The binder covers a patch of strands and neighboring helices on a DUF3055 domain-containing protein from Halobacillus, a surface where hydrophobic side chains lie beside polar and charged ones. Every structure and binding outcome here comes from computation, and nothing has been measured.

Target sequence: MTLRPLLEDVTQNTSTRFVSFTAGSHRFELALMKADYFQNQTMVINLPKNRQALLDHENINKIGHLEHMFQLSAMEAEELRNYLPDLL

Starting design, a 65-residue minibinder: DNFASDDNMPVPQKLFILGARVAVTRLSGNPRYIRAGIERLKALKRKYPEYADKFQEFIRELEAS

Predicted structure:
């Protein structure tokens, strides 16, 4: 492995939780990352879909937001929305 | 497409967030998620050629895992 000189060197402390759960008939596999860069929001990654969103307790309730960011059906998004507050 | 989904977010922030997803996807160790991430980055390279070098860097990171 050959290292190149760094033009940028930014270090951030992060914590990442990996969670799996079933809600209704849908399985969710998520990573939830907190970092100073995200301040009061959590970066939520839908691992199978390879999609992410910066979420907080307010914007998870924005109409259509979870559906759009994660390409979820209304049913899938509602099940995720009900579970997210306990994880954020 | 997630990369284009927030018109108000500056591109440097979008790239940082994408890089964080790439790092977490690699950390997952799951070959299915890693392969999906590579395919999605290839689609982004085609759609946004002005950032192709950055997307290719992310692809290499996932391929190295």

At the start, the binder's first helix lies across target residues T16, F18, Y37, F38, M43, I45, Q52 and L54. Its second helix meets target E29, L47, P48 and N50, and its N-terminal loop reaches target R51, Q52, H68 and M69. Each variant changes one binder residue in the current lead, the best design up to that point, and is compared with that lead.

## Variant 1: T25V

Think of T25V as a predicted upgrade to binding. Position 25, in the binder's first helix, only grazes target L47 and N50 with either side chain. The differences appear nearby: binder S28 now meets target F18, binder Y33 gains a backbone hydrogen bond with target N50, and binder R21 loses a hydrogen bond to that same asparagine. Trading a hydroxyl for a methyl may help the helices settle against the target. T25V is carried forward as the current lead.

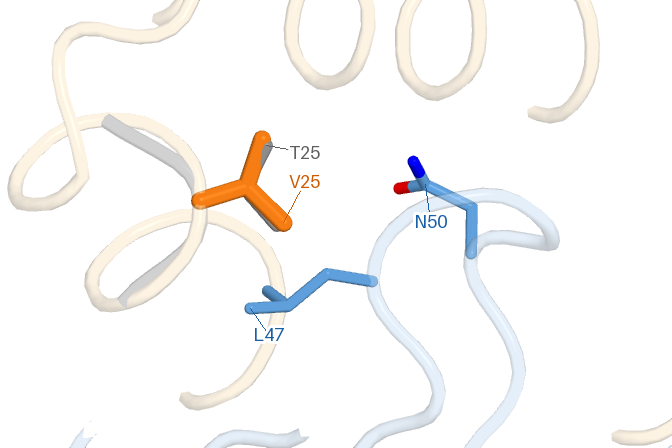
T25V beside target L47 and N50, with the old side chain in gray, the new one in orange and target residues in blue. Only one of the repeated predictions is pictured each time, with dashes for its possible hydrogen bonds; the text follows the consensus of the predictions, so the two can differ.

## Variant 2: N2H

After N2H, the binder is predicted to hold the target about as tightly as the current lead does. In the N-terminal loop, binder N2 rests against target R51 and Q52 and hydrogen-bonds to the backbone of target Q52 and M69. Histidine keeps only the contact with Q52, which suggests that those hydrogen bonds are dispensable. The lead keeps N2.

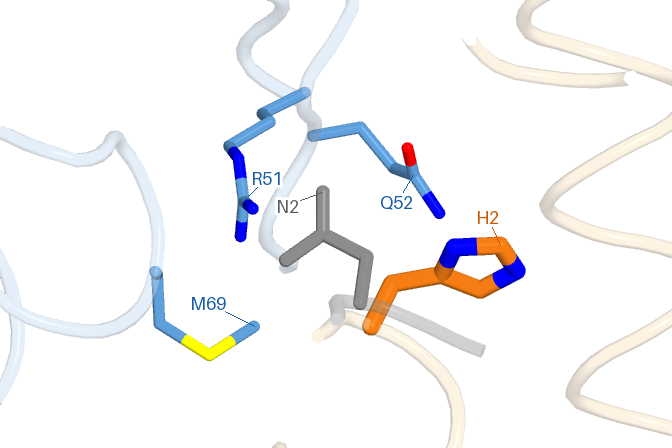
N2H with target R51, Q52 and M69.

## Variant 3: G37L

The binder bearing G37L is predicted to engage the target far less tightly than the current lead. Glycine and leucine at this second-helix position both just brush target N50. However, binder Y33 loses its backbone hydrogen bond with N50, binder R40 loses its packing there, and binder S5 leaves target H68. A bulky side chain probably does not fit where glycine sat and disturbs the helix's approach to N50. G37 stays.

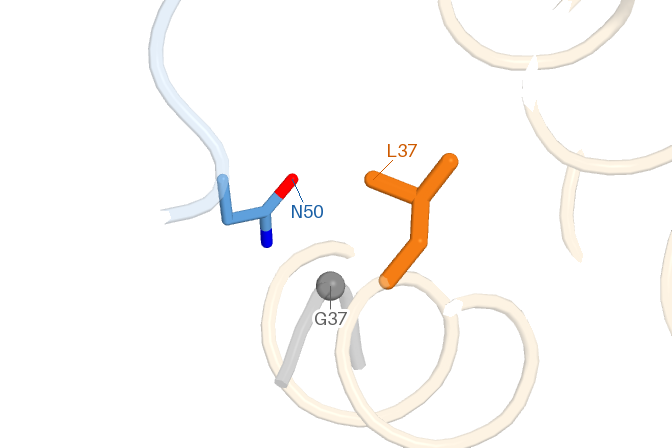
G37L next to target N50.

## Variant 4: R40M

Think of R40M as a downgrade to predicted binding. Binder R40, in the second helix, lies against target N50 and close to the like charge of target R51. Methionine keeps the N50 contact and removes that apparent repulsion, while binder S5 loses touch with target H68. The arginine's ability to donate hydrogen bonds on this polar surface may outweigh the cost of its charge. The mutation is dropped.

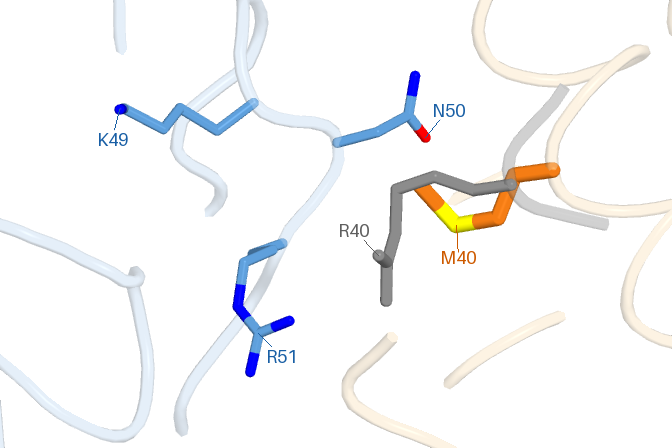
R40M with target K49, N50 and R51.

## Variant 5: Y33E

After Y33E, the binder is expected to hold the target far more loosely than the current lead does. Binder Y33, in the second helix, hydrogen-bonds to target E29, nestles against target E29, L47 and P48, and has a backbone hydrogen bond with target N50. With glutamate, the complex cannot be modelled reliably, so there are no new contacts to read. Losing the ring and placing a negative charge near E29 are both plausible causes. Y33 is retained.

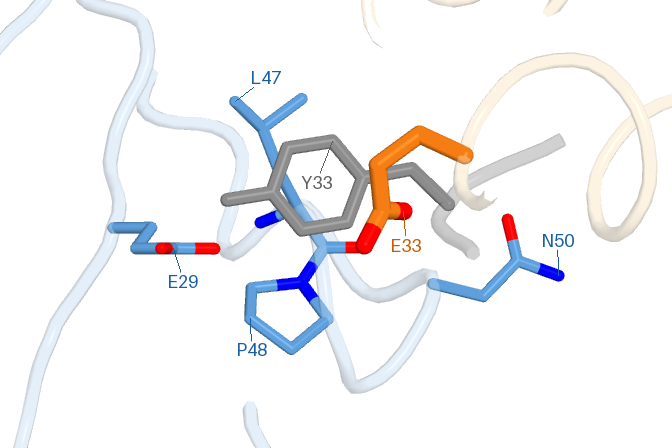
Y33E with target E29, L47, P48 and N50.

## Variant 6: N2E

The binder bearing N2E engages the target, by prediction, about as tightly as the current lead. Glutamate gives up the asparagine's packing and its hydrogen bonds to the backbone of target Q52 and M69, forming a salt bridge with target R51 instead. The contact between binder S5 and target H68 also goes. One polar interaction seems to substitute for another, and the lead is unchanged.

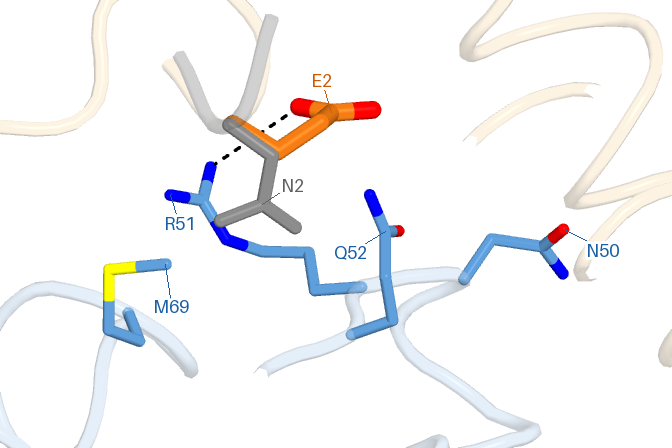
N2E with target N50, R51, Q52 and M69.

## Variant 7: A36E

Think of A36E as a neutral mutation for predicted binding. Binder A36, in the second helix, skims target P48 and N50, whereas glutamate reaches far enough to lie against target K49 and N50. Binder R40 gains a hydrogen bond to target Q71, and binder S5 shifts from target H68 to M69, but the salt bridge between binder R32 and target E29 is lost. The rearrangement brings no clear benefit, so A36 remains.

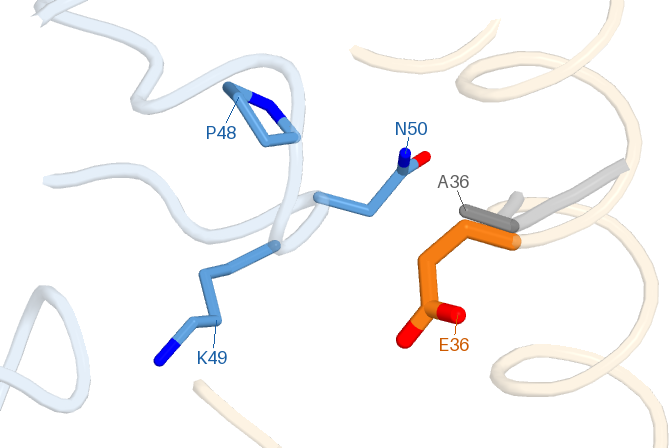
A36E with target P48, K49 and N50.

## Variant 8: R32Y

After R32Y, the modelled binder holds the target about as tightly as the current lead does. Binder R32, in the second helix, forms a salt bridge with target E29, and tyrosine finds no consistent partner on the target. The bridge apparently adds little, as is common when water competes for both charges. The lead keeps R32.

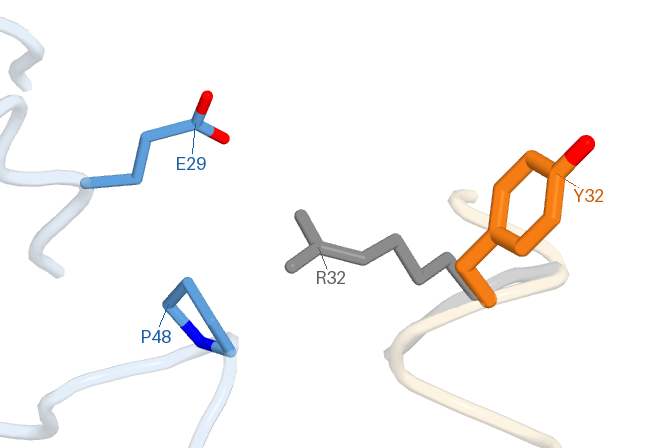
R32Y near target E29 and P48.

## Variant 9: N2I

The binder bearing N2I is predicted to engage the target less tightly than the current lead. Isoleucine makes only glancing contact with target Q52 and M69, without the asparagine's hydrogen bonds or its contact with target R51. Histidine and glutamate also lose those hydrogen bonds at no evident cost, so the likelier problem is a branched, hydrophobic side chain in a polar setting. It is not adopted.

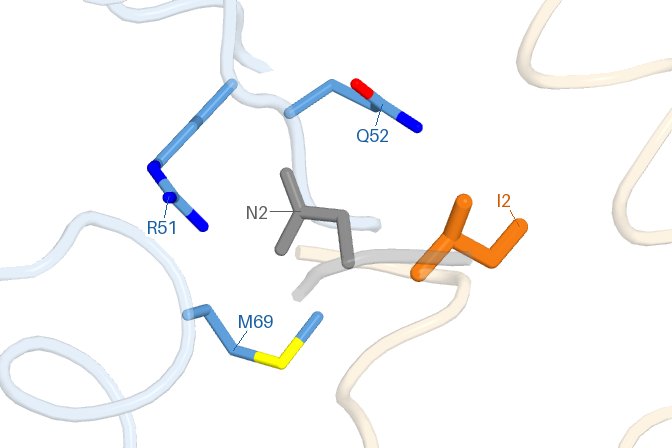
N2I with target R51, Q52 and M69.

## Variant 10: R32N

Think of R32N as neutral for computed binding. The salt bridge to target E29 disappears, the short asparagine makes no lasting contact with the target, and binder S5 moves from target H68 to M69. With two quite different replacements tolerated, binder position 32 looks peripheral. The lead stays as it is.

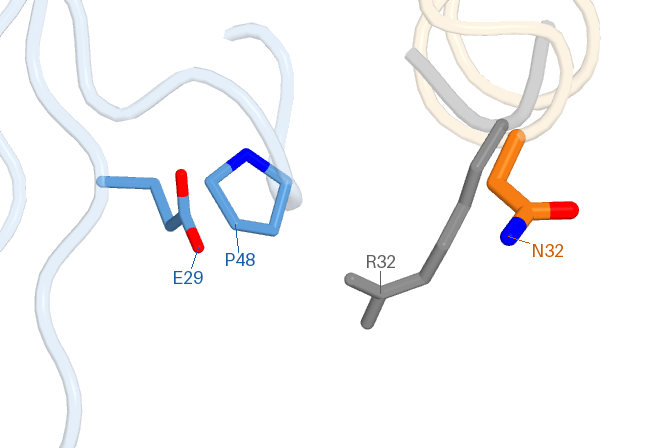
R32N near target E29 and P48.

## Variant 11: R21S

After R21S, the binder is predicted to hold the target more tightly than the current lead does. Binder R21, in the first helix, stretches over target I45, N50 and Q52, hydrogen-bonding to Q52 and the N50 backbone. Serine gives up those bonds and sits against target M43, I45 and Q52.

Elsewhere, binder I17 gains contact with target M43, binder R40 hydrogen-bonds to target Q52, and binder D1 forms a salt bridge with target R51, while binder N2 lets go of R51 and Q52. The arginine may have been paying more to hold a charge over a partly hydrophobic patch, near target R51, than its hydrogen bonds returned. R21S joins T25V in the current lead.

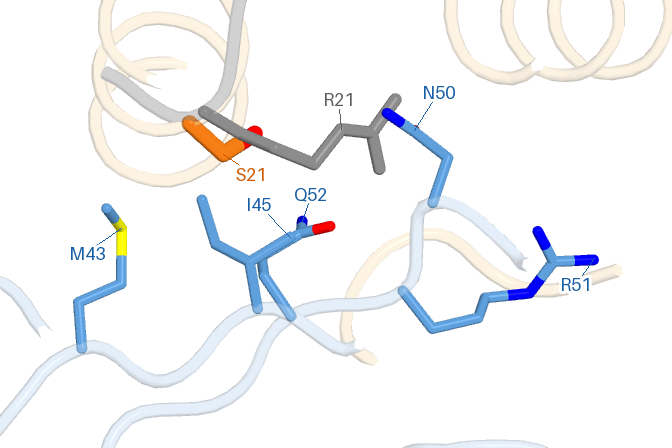
R21S with target M43, I45, N50, R51 and Q52.

## Variant 12: S21M

The binder bearing S21M is expected to engage the target about as tightly as the current lead. Methionine keeps the serine's contacts with target M43, I45 and Q52 and extends to target N50, while binder I17 loses contact with M43. A long, uncharged side chain fits, so length alone is unlikely to have been the arginine's drawback. S21 stays.

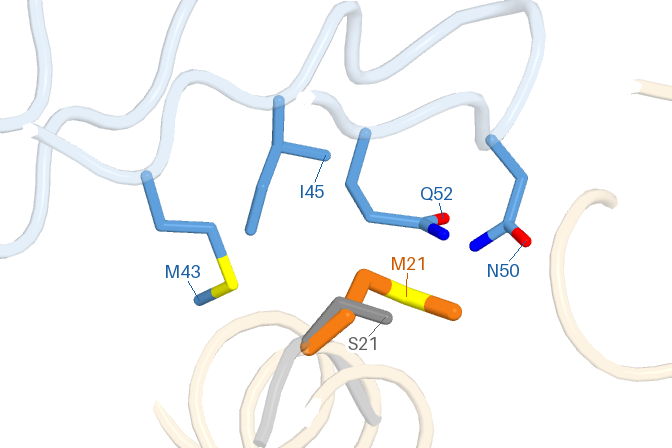
S21M with target M43, I45, N50 and Q52.

## Variant 13: F16L

Think of F16L as making little difference to predicted binding. Binder F16, in the first helix, leans on target Y37, and leucine does the same. Hydrophobic contact seems sufficient here, with no need for a second aromatic ring. The lead keeps F16.

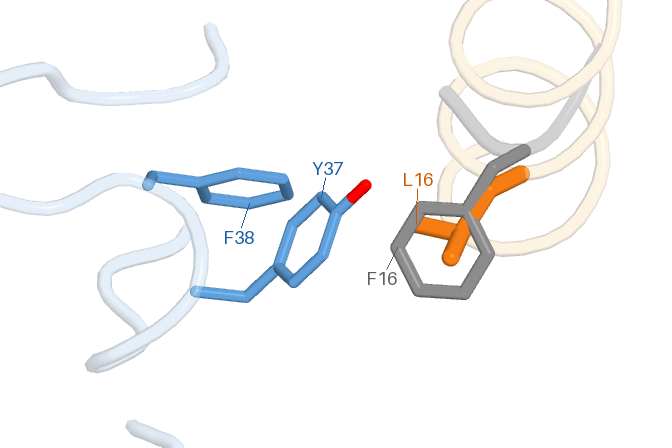
F16L with target Y37 and F38.

## Variant 14: A4S

After A4S, the binder's predicted hold on the target is about as tight as the current lead's. Binder A4, in the N-terminal loop, is at the edge of contact with target M69, and serine is similarly marginal against target Q52 and M69. The added hydroxyl finds no hydrogen-bond partner on the target, and it is not carried forward.

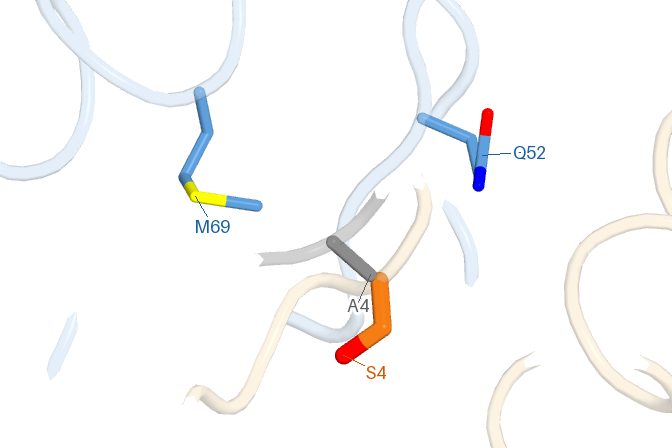
A4S near target Q52 and M69.

## Variant 15: S21A

The binder bearing S21A engages the target as tightly as the current lead, as far as the prediction can tell. Alanine touches target M43, I45 and Q52 just as serine does. The hydroxyl therefore seems unnecessary, which suggests that the earlier gain came from removing arginine. The lead retains S21.

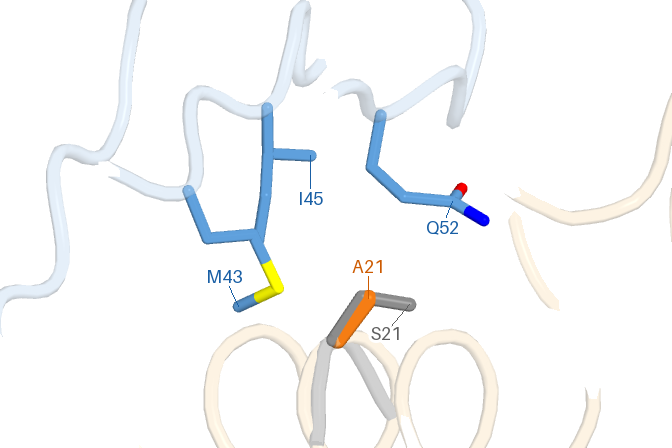
S21A with target M43, I45 and Q52.

## Variant 16: V24M

Think of V24M as a predicted downgrade to binding. Binder V24, in the first helix, sits against target T16, F18 and I45 on the strands. Methionine keeps T16 and I45 and reaches target M33 and M43, but loses F18. The compact valine probably fits this spot better than a long, flexible chain, even one that touches more of the target. V24 stays.

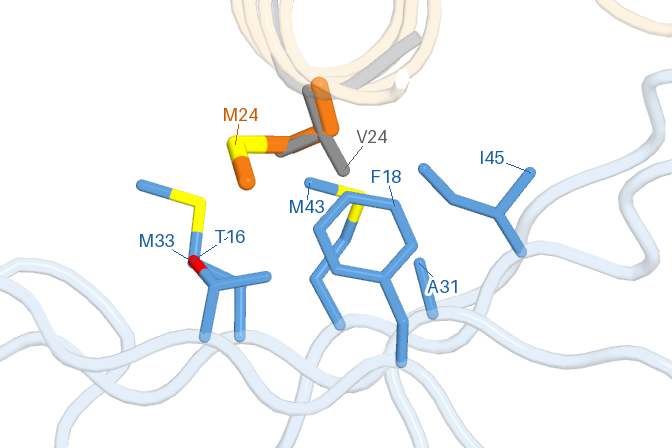
V24M with target T16, F18, A31, M33, M43 and I45.

## Variant 17: A4L

After A4L, the binder is predicted to hold on about as tightly as the current lead does. The alanine's faint contact with target M69 goes, and leucine has no regular contact with the target. Binder D6 now touches and hydrogen-bonds to target H68, and binder S21 hydrogen-bonds to target Q52. The loop appears able to rearrange with little net effect. The lead keeps A4.

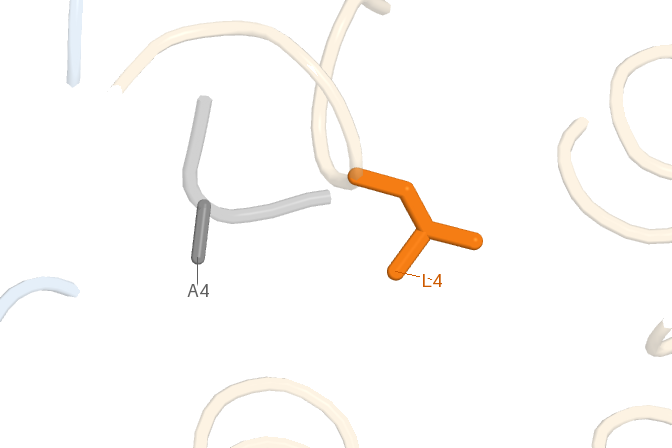
A4L with the old binder laid onto the new pose, and no target residue close enough to be drawn.

## Variant 18: S21L

The binder bearing S21L is expected to engage the target about as tightly as the current lead. Leucine contacts target I45 and Q52 but not M43, and binder I17 loses target F38 and M43. Meanwhile, binder N2 regains its hydrogen bonds to the backbone of target Q52 and M69 and rests against M69. These shifts may offset each other, and S21 remains.

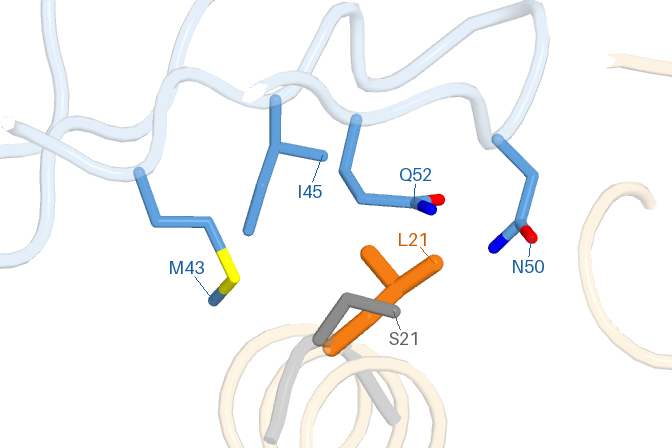
S21L with target M43, I45, N50 and Q52.

## The resulting design

The best design overall is T25V+R21S. It is predicted to bind far better than the starting design, and its interface is modelled with confidence.

Final sequence: DNFASDDNMPVPQKLFILGASVAVVRLSGNPRYIRAGIERLKALKRKYPEYADKFQEFIRELEAS

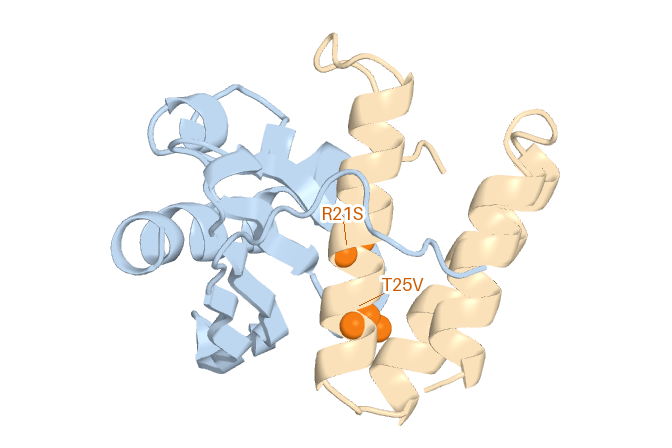
The whole final complex, with the target in pale blue, the binder in pale orange and the side chains that differ from the start as orange spheres.

## What this target wants from a binder

The predictions favor a first helix that fits closely over the target's hydrophobic residues. Binder V24 covers target T16, F18 and I45, where compact valine does better than methionine. Binder I17 and A20 cover target M43, with I17 also reaching F38 and L54, though neither position is varied here. Phenylalanine or leucine at binder position 16 serves against target Y37, and valine is preferred to threonine at position 25. At position 21, over target M43, I45 and Q52, an uncharged side chain is favored: serine, alanine, methionine and leucine fare alike, and arginine is the one to avoid.

In the second helix, the predictions favor keeping binder Y33 against target E29, L47 and P48, and glycine at position 37 beside target N50. Glutamate at 33 and leucine at 37 bring the largest predicted losses. Binder R40, which hydrogen-bonds to target N50 and Q52 in the final model, is preferred to methionine despite the nearby target R51.

The edges are more forgiving. Binder positions 4, 32 and 36 accept every substitution tried, and position 2 accepts the polar ones but not isoleucine. An extra salt bridge or contact at these positions does not by itself improve predicted binding.